The target was glutamate-ammonia-ligase adenylyltransferase from Thalassolituus, possibly a single domain of it.

Target sequence: MDKFTRNYLIVLSSLLLIGLVWYFYESPEVAKLNSALSNNAEVAAYPYRFRVFKVENGVATMGTPRSPAFAASQALVLLFPELKGVPVGAPEMFAAQQRMAEIQSKAGSIVMGFDAVSSVKWQLDEGWLRSNGVNPELL

Starting nanobody, numbered sequentially along the chain: QVQLVESGGGLVQAGGSLRLSCAASGINFRLVNMAWYRQDPGKQRALVARILSIDIIKYDDSVKGRFTISRDNAKNTVHLQMNSLKPEDTAVYYCNARDFWPDEEYWGQGTQVTVSS

Backbone model:
Amino acid sequence: MDKFTRNYLIVLSSLLLIGLVWYFYESPEVAKLNSALSNNAEVAAYPYRFRVFKVENGVATMGTPRSPAFAASQALVLLFPELKGVPVGAPEMFAAQQRMAEIQSKAGSIVMGFDAVSSVKWQLDEGWLRSNGVNPELL
Amino acid sequence: QVQLVESGGGLVQAGGSLRLSCAASGINFRLVNMAWYRQDPGKQRALVARILSIDIIKYDDSVKGRFTISRDNAKNTVHLQMNSLKPEDTAVYYCNARDFWPDEEYWGQGTQVTVSS
């Protein structure tokens, strides 16, 4: 392998590694908050991973599987396939919605329990939607 | 419909006490984070005390040791016991509820607290 080919590959590999570090970087503050969420047994056991995306000026942006454009019942069918075809008013759908509300509320309160966090902003988890075959741009 | 109704404000002499109450309806109270804010003329509302649904409590430094926040999930009420009141505690006090399901924030109409010297 000649010098020019080797040096070119070294540069490209280094740029790729830098890009991967940047892509996967999580600040120590965000990591601490997400560790707190993972250490709560009830939150950690829920099939949707409630987590902090970023903290800016005391505002924690957190992911949620629902929004005004993507209802909790739609998200629940993705999380629990046995709910497919169950009406929104059925007892098992109501109980599942109540459980999601409990877990989301607990996750938000755990995060707000940290001094560095003054408020939580909820954001529809578009990455999660895409991983489940839902195009968030069509919402 | 969500309603927050404050009560217990009024006029009191310095060194006195007041107990503010806020009755909440139309929300799942046990999941909601409750707080008291105050507003001085020409300023933004400022946090006085907050009690999270997981019973973590935070006070503004100026009221620590004098004010106590508590919640009663059976009656859907939050209280602020205000002891050793000072003239600088004079403000309109607002009940606040932060609900994460739905993702909303609610305010009461406010109750005036006036502390005379």

Every structure and binding outcome here was computed, and nothing was measured in the lab.

## Candidate 1: R50T

The nanobody's R50, in CDR2, lay against target M112 and hydrogen-bonded to the backbone of target S118. Replacing it with threonine was predicted to weaken binding, so the starting design remained the parent. The model could not place this candidate reliably, perhaps because threonine was too short to reach either partner.

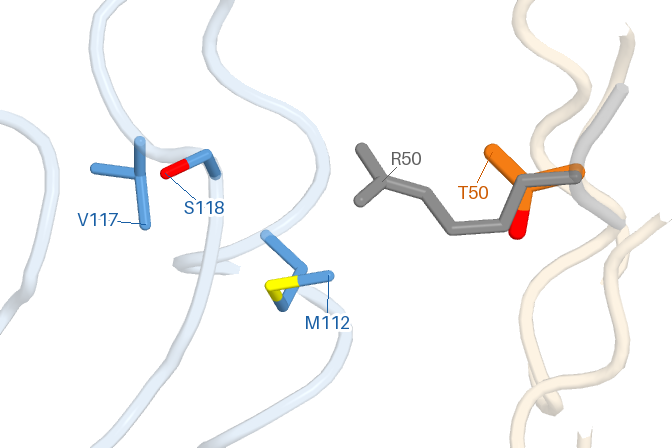
R50T near target M112, V117 and S118, with the old side chain in gray, the new one in orange and target residues in blue. These views use one predicted model apiece and draw its polar contacts as dashes; the text follows the consensus of the predictions, so the two can differ.

## Candidate 2: R30D

This edit reversed the charge of R30 in CDR1, which formed a salt bridge with target E102. The candidate scored above the parent and replaced it. D30 made no lasting contact, while its neighbor L31 gained one with target S105. The salt bridge was evidently dispensable in the model, though the contacts did little to explain the gain.

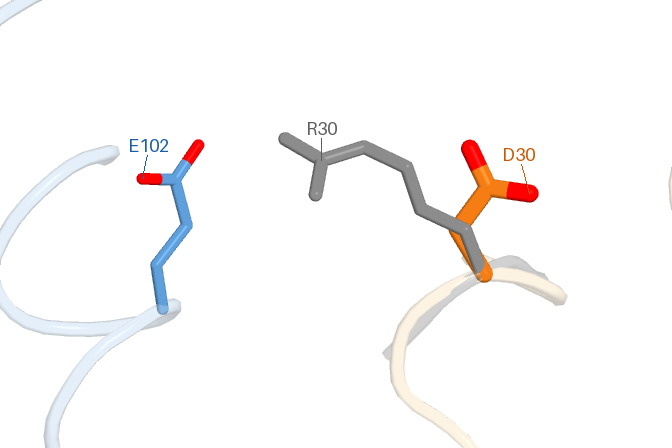
R30D beside target E102.

## Candidate 3: N33D and F100H

N33 in CDR1 hydrogen-bonded to target S109. F100 in CDR3 rested against target S105, G108, M112, V120 and W122, with a backbone hydrogen bond to Q104. Together, the edits were predicted to strengthen binding, and both were carried forward.

D33 kept the bond to S109 and also packed against it. H100 gave up M112 but retained the other contacts and added a hydrogen bond to W122, whose backbone also bonded to the nanobody's D103. Histidine may have suited this partly polar site by offering a flat ring that could also hydrogen-bond, although the two edits were not tested separately.

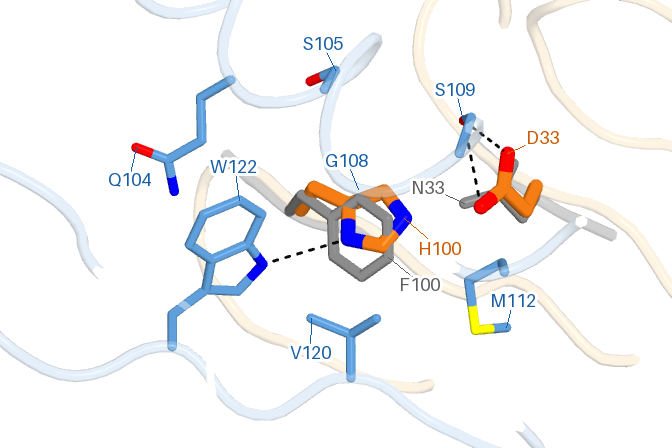
F100H and N33D among target Q104, S105, G108, S109, M112, V120 and W122.

## Candidate 4: L52I and K58Y

In CDR2, L52 touched target M112, while K58 lay against target G113 and formed a salt bridge with D115. The pair of edits scored far below the parent and was dropped. No convincing binding arrangement emerged. Tyrosine removed a positive charge and isoleucine altered the shape next to M112, and either could have been responsible.

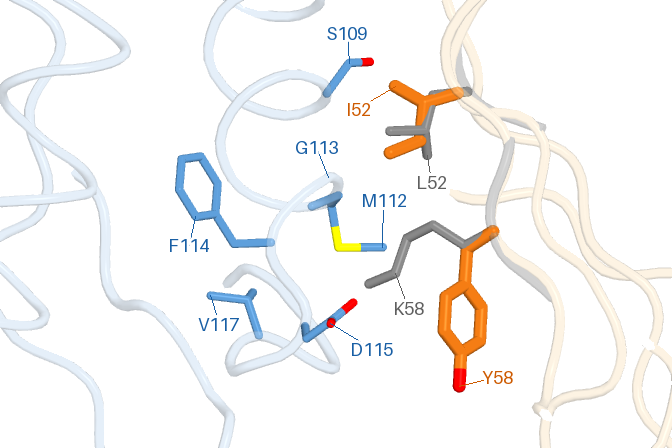
L52I and K58Y overlaid on the parent's pose, near target M112, G113 and D115.

## Candidate 5: D33T and I54V

D33 hydrogen-bonded to and packed against target S109, and I54 in CDR2 covered target S109 and I110. These edits were computed to be highly unfavorable and were not kept.

T33 held the hydrogen bond but not the packing, and V54 had no stable contact. The nanobody's S53 also lost its bond to S109, and L52 shifted from target M112 to K106. Despite new backbone hydrogen bonds elsewhere, the grip around S109 appeared to have loosened.

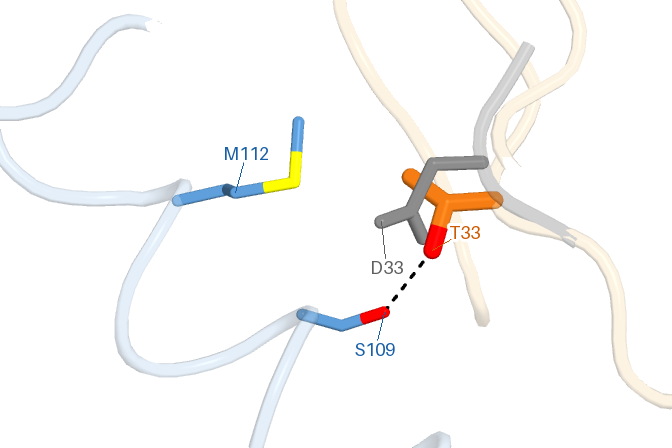
D33T beside target S109 and M112.

## Candidate 6: D33Y and D103T

D33 was again the partner of target S109, while D103 in CDR3 leaned on target W122 and bonded to its backbone. By the model, this candidate was much less likely to bind, and the parent stayed. Its position on the target was uncertain. Tyrosine may have crowded the helix carrying S109, but losing D103 could also have contributed.

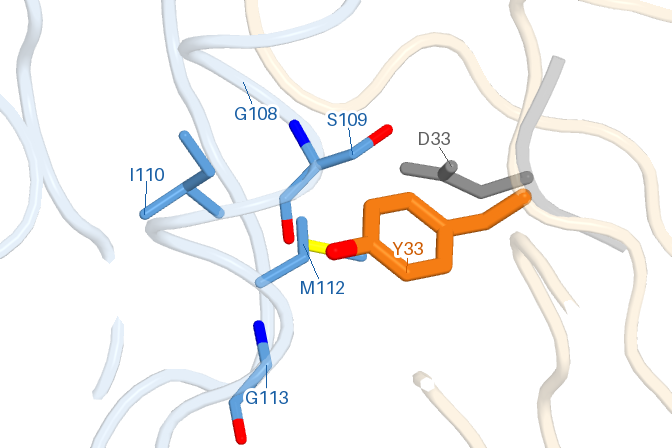
D33Y overlaid on the parent's pose, near target G108, S109 and M112.

## Candidate 7: D33Q and R50L

These edits replaced D33, at target S109, and R50, which lay against target M112. The combination was predicted to be very damaging and was discarded. The model found no dependable docking arrangement. Glutamine's extra length may have fitted poorly at S109, or leucine may have been an inadequate substitute for the long, charged arginine.

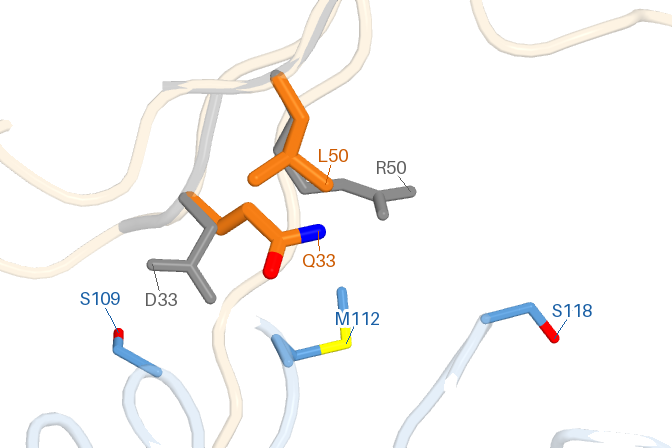
D33Q and R50L overlaid on the parent's pose, near target S109, M112 and S118.

## Candidate 8: L52T and R98L

L52 touched target M112, and R98 in CDR3 hydrogen-bonded to the backbone of target V120. Changing both was predicted to be advantageous, and this candidate became the parent.

T52 contacted both S109 and M112, and L98 traded the hydrogen bond for packing against M112. The nanobody's I56 gained contact with target G113, while K58 exchanged its salt bridge to target D115 for a bond to the V117 backbone. Leucine was a plausible match for the greasy methionine, though the credit belonged to the pair.

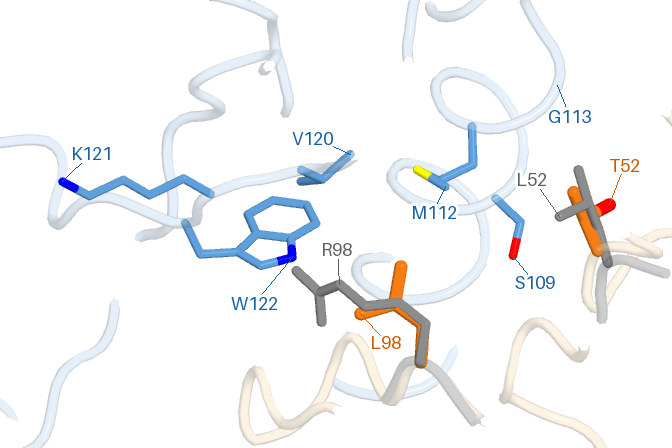
L52T and R98L near target S109, M112 and V120.

## Candidate 9: L31Y and T52N

L31 in CDR1 sat against target A101, E102 and S105, and T52 bridged target S109 and M112. The edits were predicted to weaken binding sharply, so neither was retained.

Y31 made new hydrogen bonds to target E42, R99 and S105, and N52 bonded to the S109 backbone. However, both N52 and L98 were out of contact with M112, and I54 came away from target K106 and S109. The added polar contacts apparently could not compensate for the lost packing.

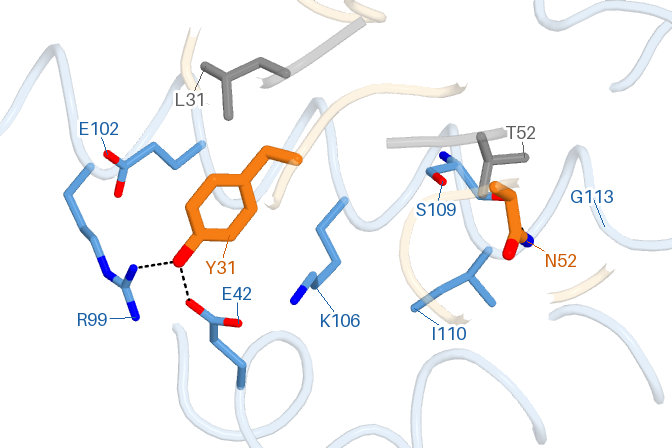
L31Y and T52N near target E42, R99, E102, K106 and S109.

## Candidate 10: D30S, D99S and P102Y

Neither D30 in CDR1 nor D99 in CDR3 had a steady target partner, and P102 only grazed target R66. The triple edit was computed to be favorable and gave the next parent.

None of the new side chains made a persistent contact. Instead, the nanobody's H100 gained hydrogen bonds with target S109 and W122, and the W101 backbone bonded to target R66. The benefit was probably indirect, perhaps through a better-seated CDR3 or the removal of two negative charges.

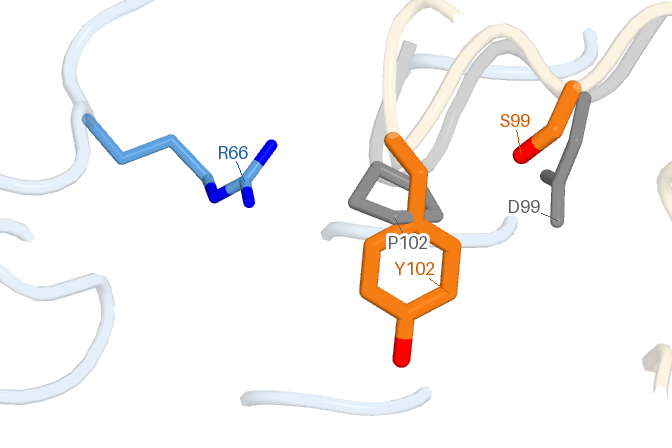
P102Y and D99S near target R66.

## Candidate 11: I54L, H100D and D103S

I54 covered target K106, S109 and I110. H100 was hydrogen-bonded to target Q104, S109 and W122, and D103 held W122 while forming a salt bridge with target K121. This candidate scored far below the parent and was set aside. It had no reliable bound position. Losing the histidine ring was a plausible cause, but three contact points had changed at once.

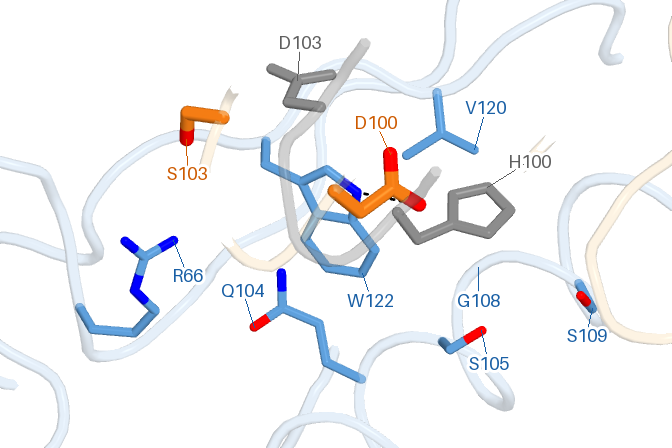
H100D and D103S near target Q104, S105, S109, V120 and W122.

## Candidate 12: R50F and S53R

R50 rested on target M112, and S53 in CDR2 hydrogen-bonded to target S109 through both backbone and side chain. The model rated the edited nanobody less likely to bind, leaving the parent in place. F50 still touched M112, but R53 reached toward target E102 and S105 and abandoned S109. Losing serine's short-range bonds may have been the cost, although R50F could have shared the blame.

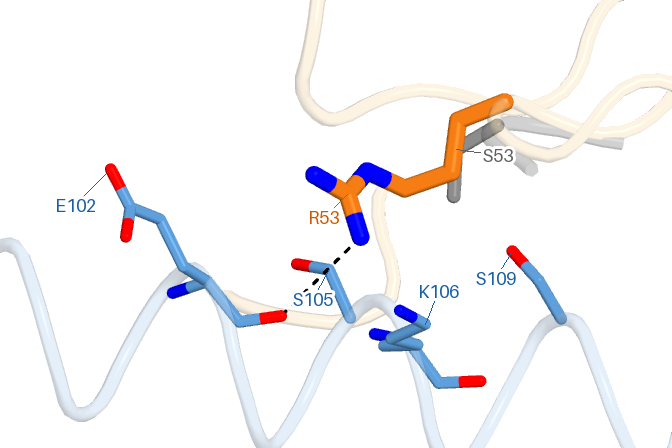
S53R near target E102, S105, K106 and S109.

## Candidate 13: L31N and I54F

L31 lay along target A101, E102 and S105, and I54 along target K106, S109 and I110. The two edits were predicted to be strongly damaging and went no further. N31 lost A101, F54 retained only K106, and S53 lost its backbone bond to S109. The phenyl ring may have fitted the helix less closely than isoleucine, while asparagine offered less nonpolar surface than leucine.

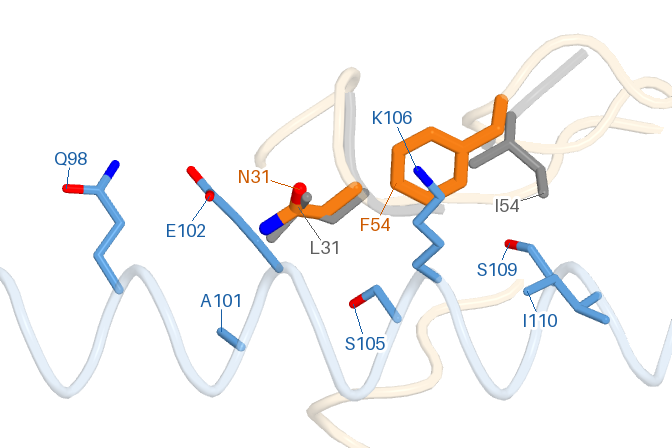
L31N and I54F along target A101, E102, S105, K106, S109 and I110.

## Candidate 14: E104R

The nanobody's E104, in CDR3, had no regular contact with the target. Reversing its charge was predicted to be tolerated, with essentially no change, so the parent was kept. R104 found no partner either, which probably explained the indifference. K58 lost its contact with target G113 at no evident cost.

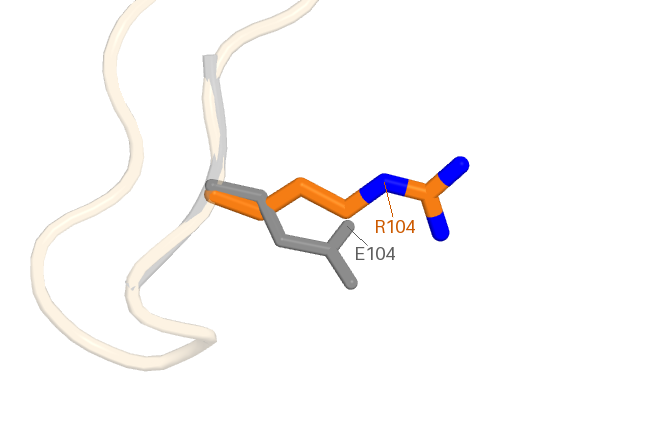
E104R, with no target residue close enough to be drawn.

## Candidate 15: L31F, I56M and D103N

L31 touched target A101, E102 and S105, I56 touched target G113, and D103 engaged target K121 and W122. The candidate scored about level with the parent and did not replace it.

F31 added target Q98 to leucine's contacts, and M56 added target I110. N103 still packed against W122 but lost the salt bridge and hydrogen bond, while H100 lost its bond to target S109. Extra packing may have offset the polar losses, or none of these changes mattered much.

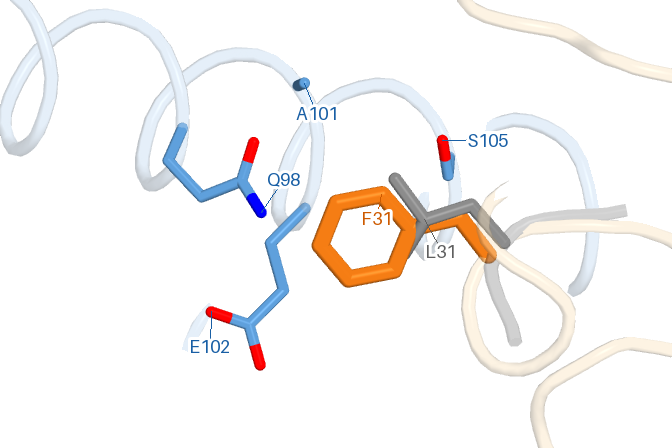
L31F beside target Q98, A101, E102 and S105.

## Candidate 16: H100T and W101H

H100 nestled among target S105, G108, V120 and W122. Next to it, W101 spread across target R66, A72, M100, A101 and Q104. Shrinking both was computed to be very unfavorable, and the parent stood. The model could not settle on a complex, probably because the smaller side chains could not fill the space that the two aromatic residues had occupied.

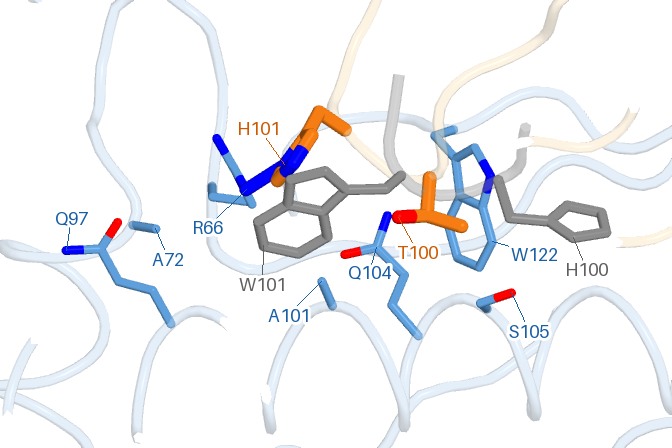
H100T and W101H near target R66, A72, A101, Q104, S105 and W122.

## Candidate 17: D33R and D103S

D33 was bonded to target S109, and D103 to target K121 and W122. This pair was predicted to weaken binding greatly and was rejected.

R33 merely brushed target M112, and S103 hardly reached W122. R50 gained bonds to the target backbone, but S53, I54 and I56 each lost a contact along the helix. Arginine may have been too long for the site and serine too small, with their effects impossible to separate.

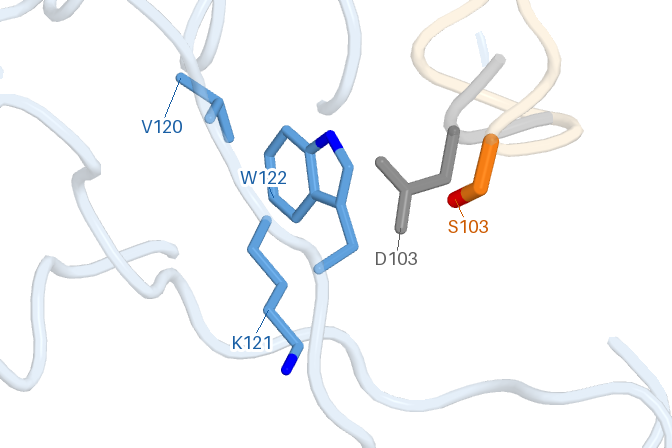
D103S near target V120, K121 and W122.

## Candidate 18: I54K

I54 packed against target K106, S109 and I110. With lysine there, the candidate scored below the parent and was not adopted. K54 touched only K106, bringing two positive charges close together. Repulsion probably added to the loss of packing, and the valine and phenylalanine candidates had likewise lost contact with S109 and I110.

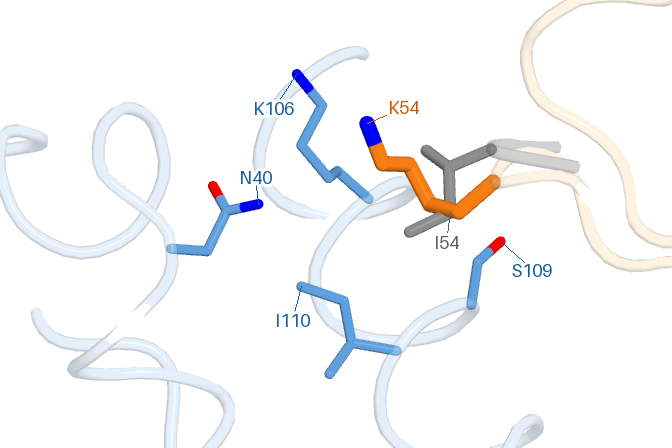
I54K near target N40, K106, S109 and I110.

## The design and its target

The best design overall was candidate 10, which scored far above the start and had a confidently predicted interface. It carried R30S, N33D, L52T, R98L, D99S, F100H and P102Y.

Final sequence: QVQLVESGGGLVQAGGSLRLSCAASGINFSLVDMAWYRQDPGKQRALVARITSIDIIKYDDSVKGRFTISRDNAKNTVHLQMNSLKPEDTAVYYCNALSHWYDEEYWGQGTQVTVSS

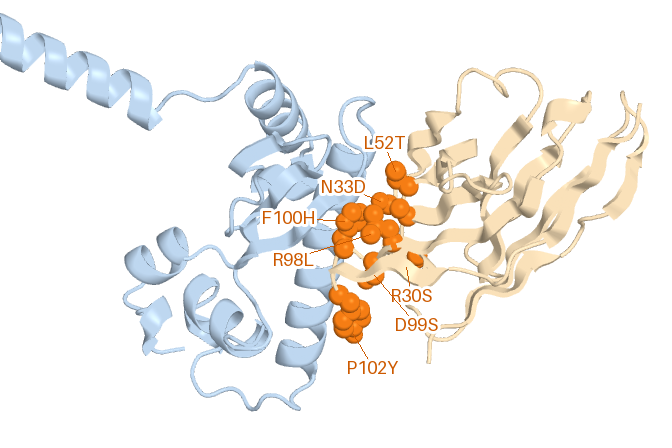
The whole final complex, with the target in pale blue, the nanobody in pale orange and side chains that differ from the start as orange spheres.

The predictions favored a close fit along the target helix from A101 to G113. Around target S109, they preferred short polar side chains at nanobody positions 33, 52 and 53 (aspartate, threonine and serine), with isoleucine at 54. Target M112 was best covered by R50, T52 and L98, while K58 bonded to the backbone nearby. In CDR3, the model favored a hydrogen-bonding ring at 100 against target W122, tryptophan at 101 reaching target R66 and A72, and aspartate at 103 beside target K121.

There was room for larger nonpolar residues at nanobody positions 31 and 56 and asparagine at 103, at least in combination. Either charge was tolerated at 104, and position 30 needed no salt bridge.

The predictions argued most directly against threonine at 50 and lysine at 54. Evidence from combined edits also discouraged long or bulky residues at 33 and 53, smaller ones at 100 and 101, and new hydrogen bonds gained at the expense of packing on target S109 and M112.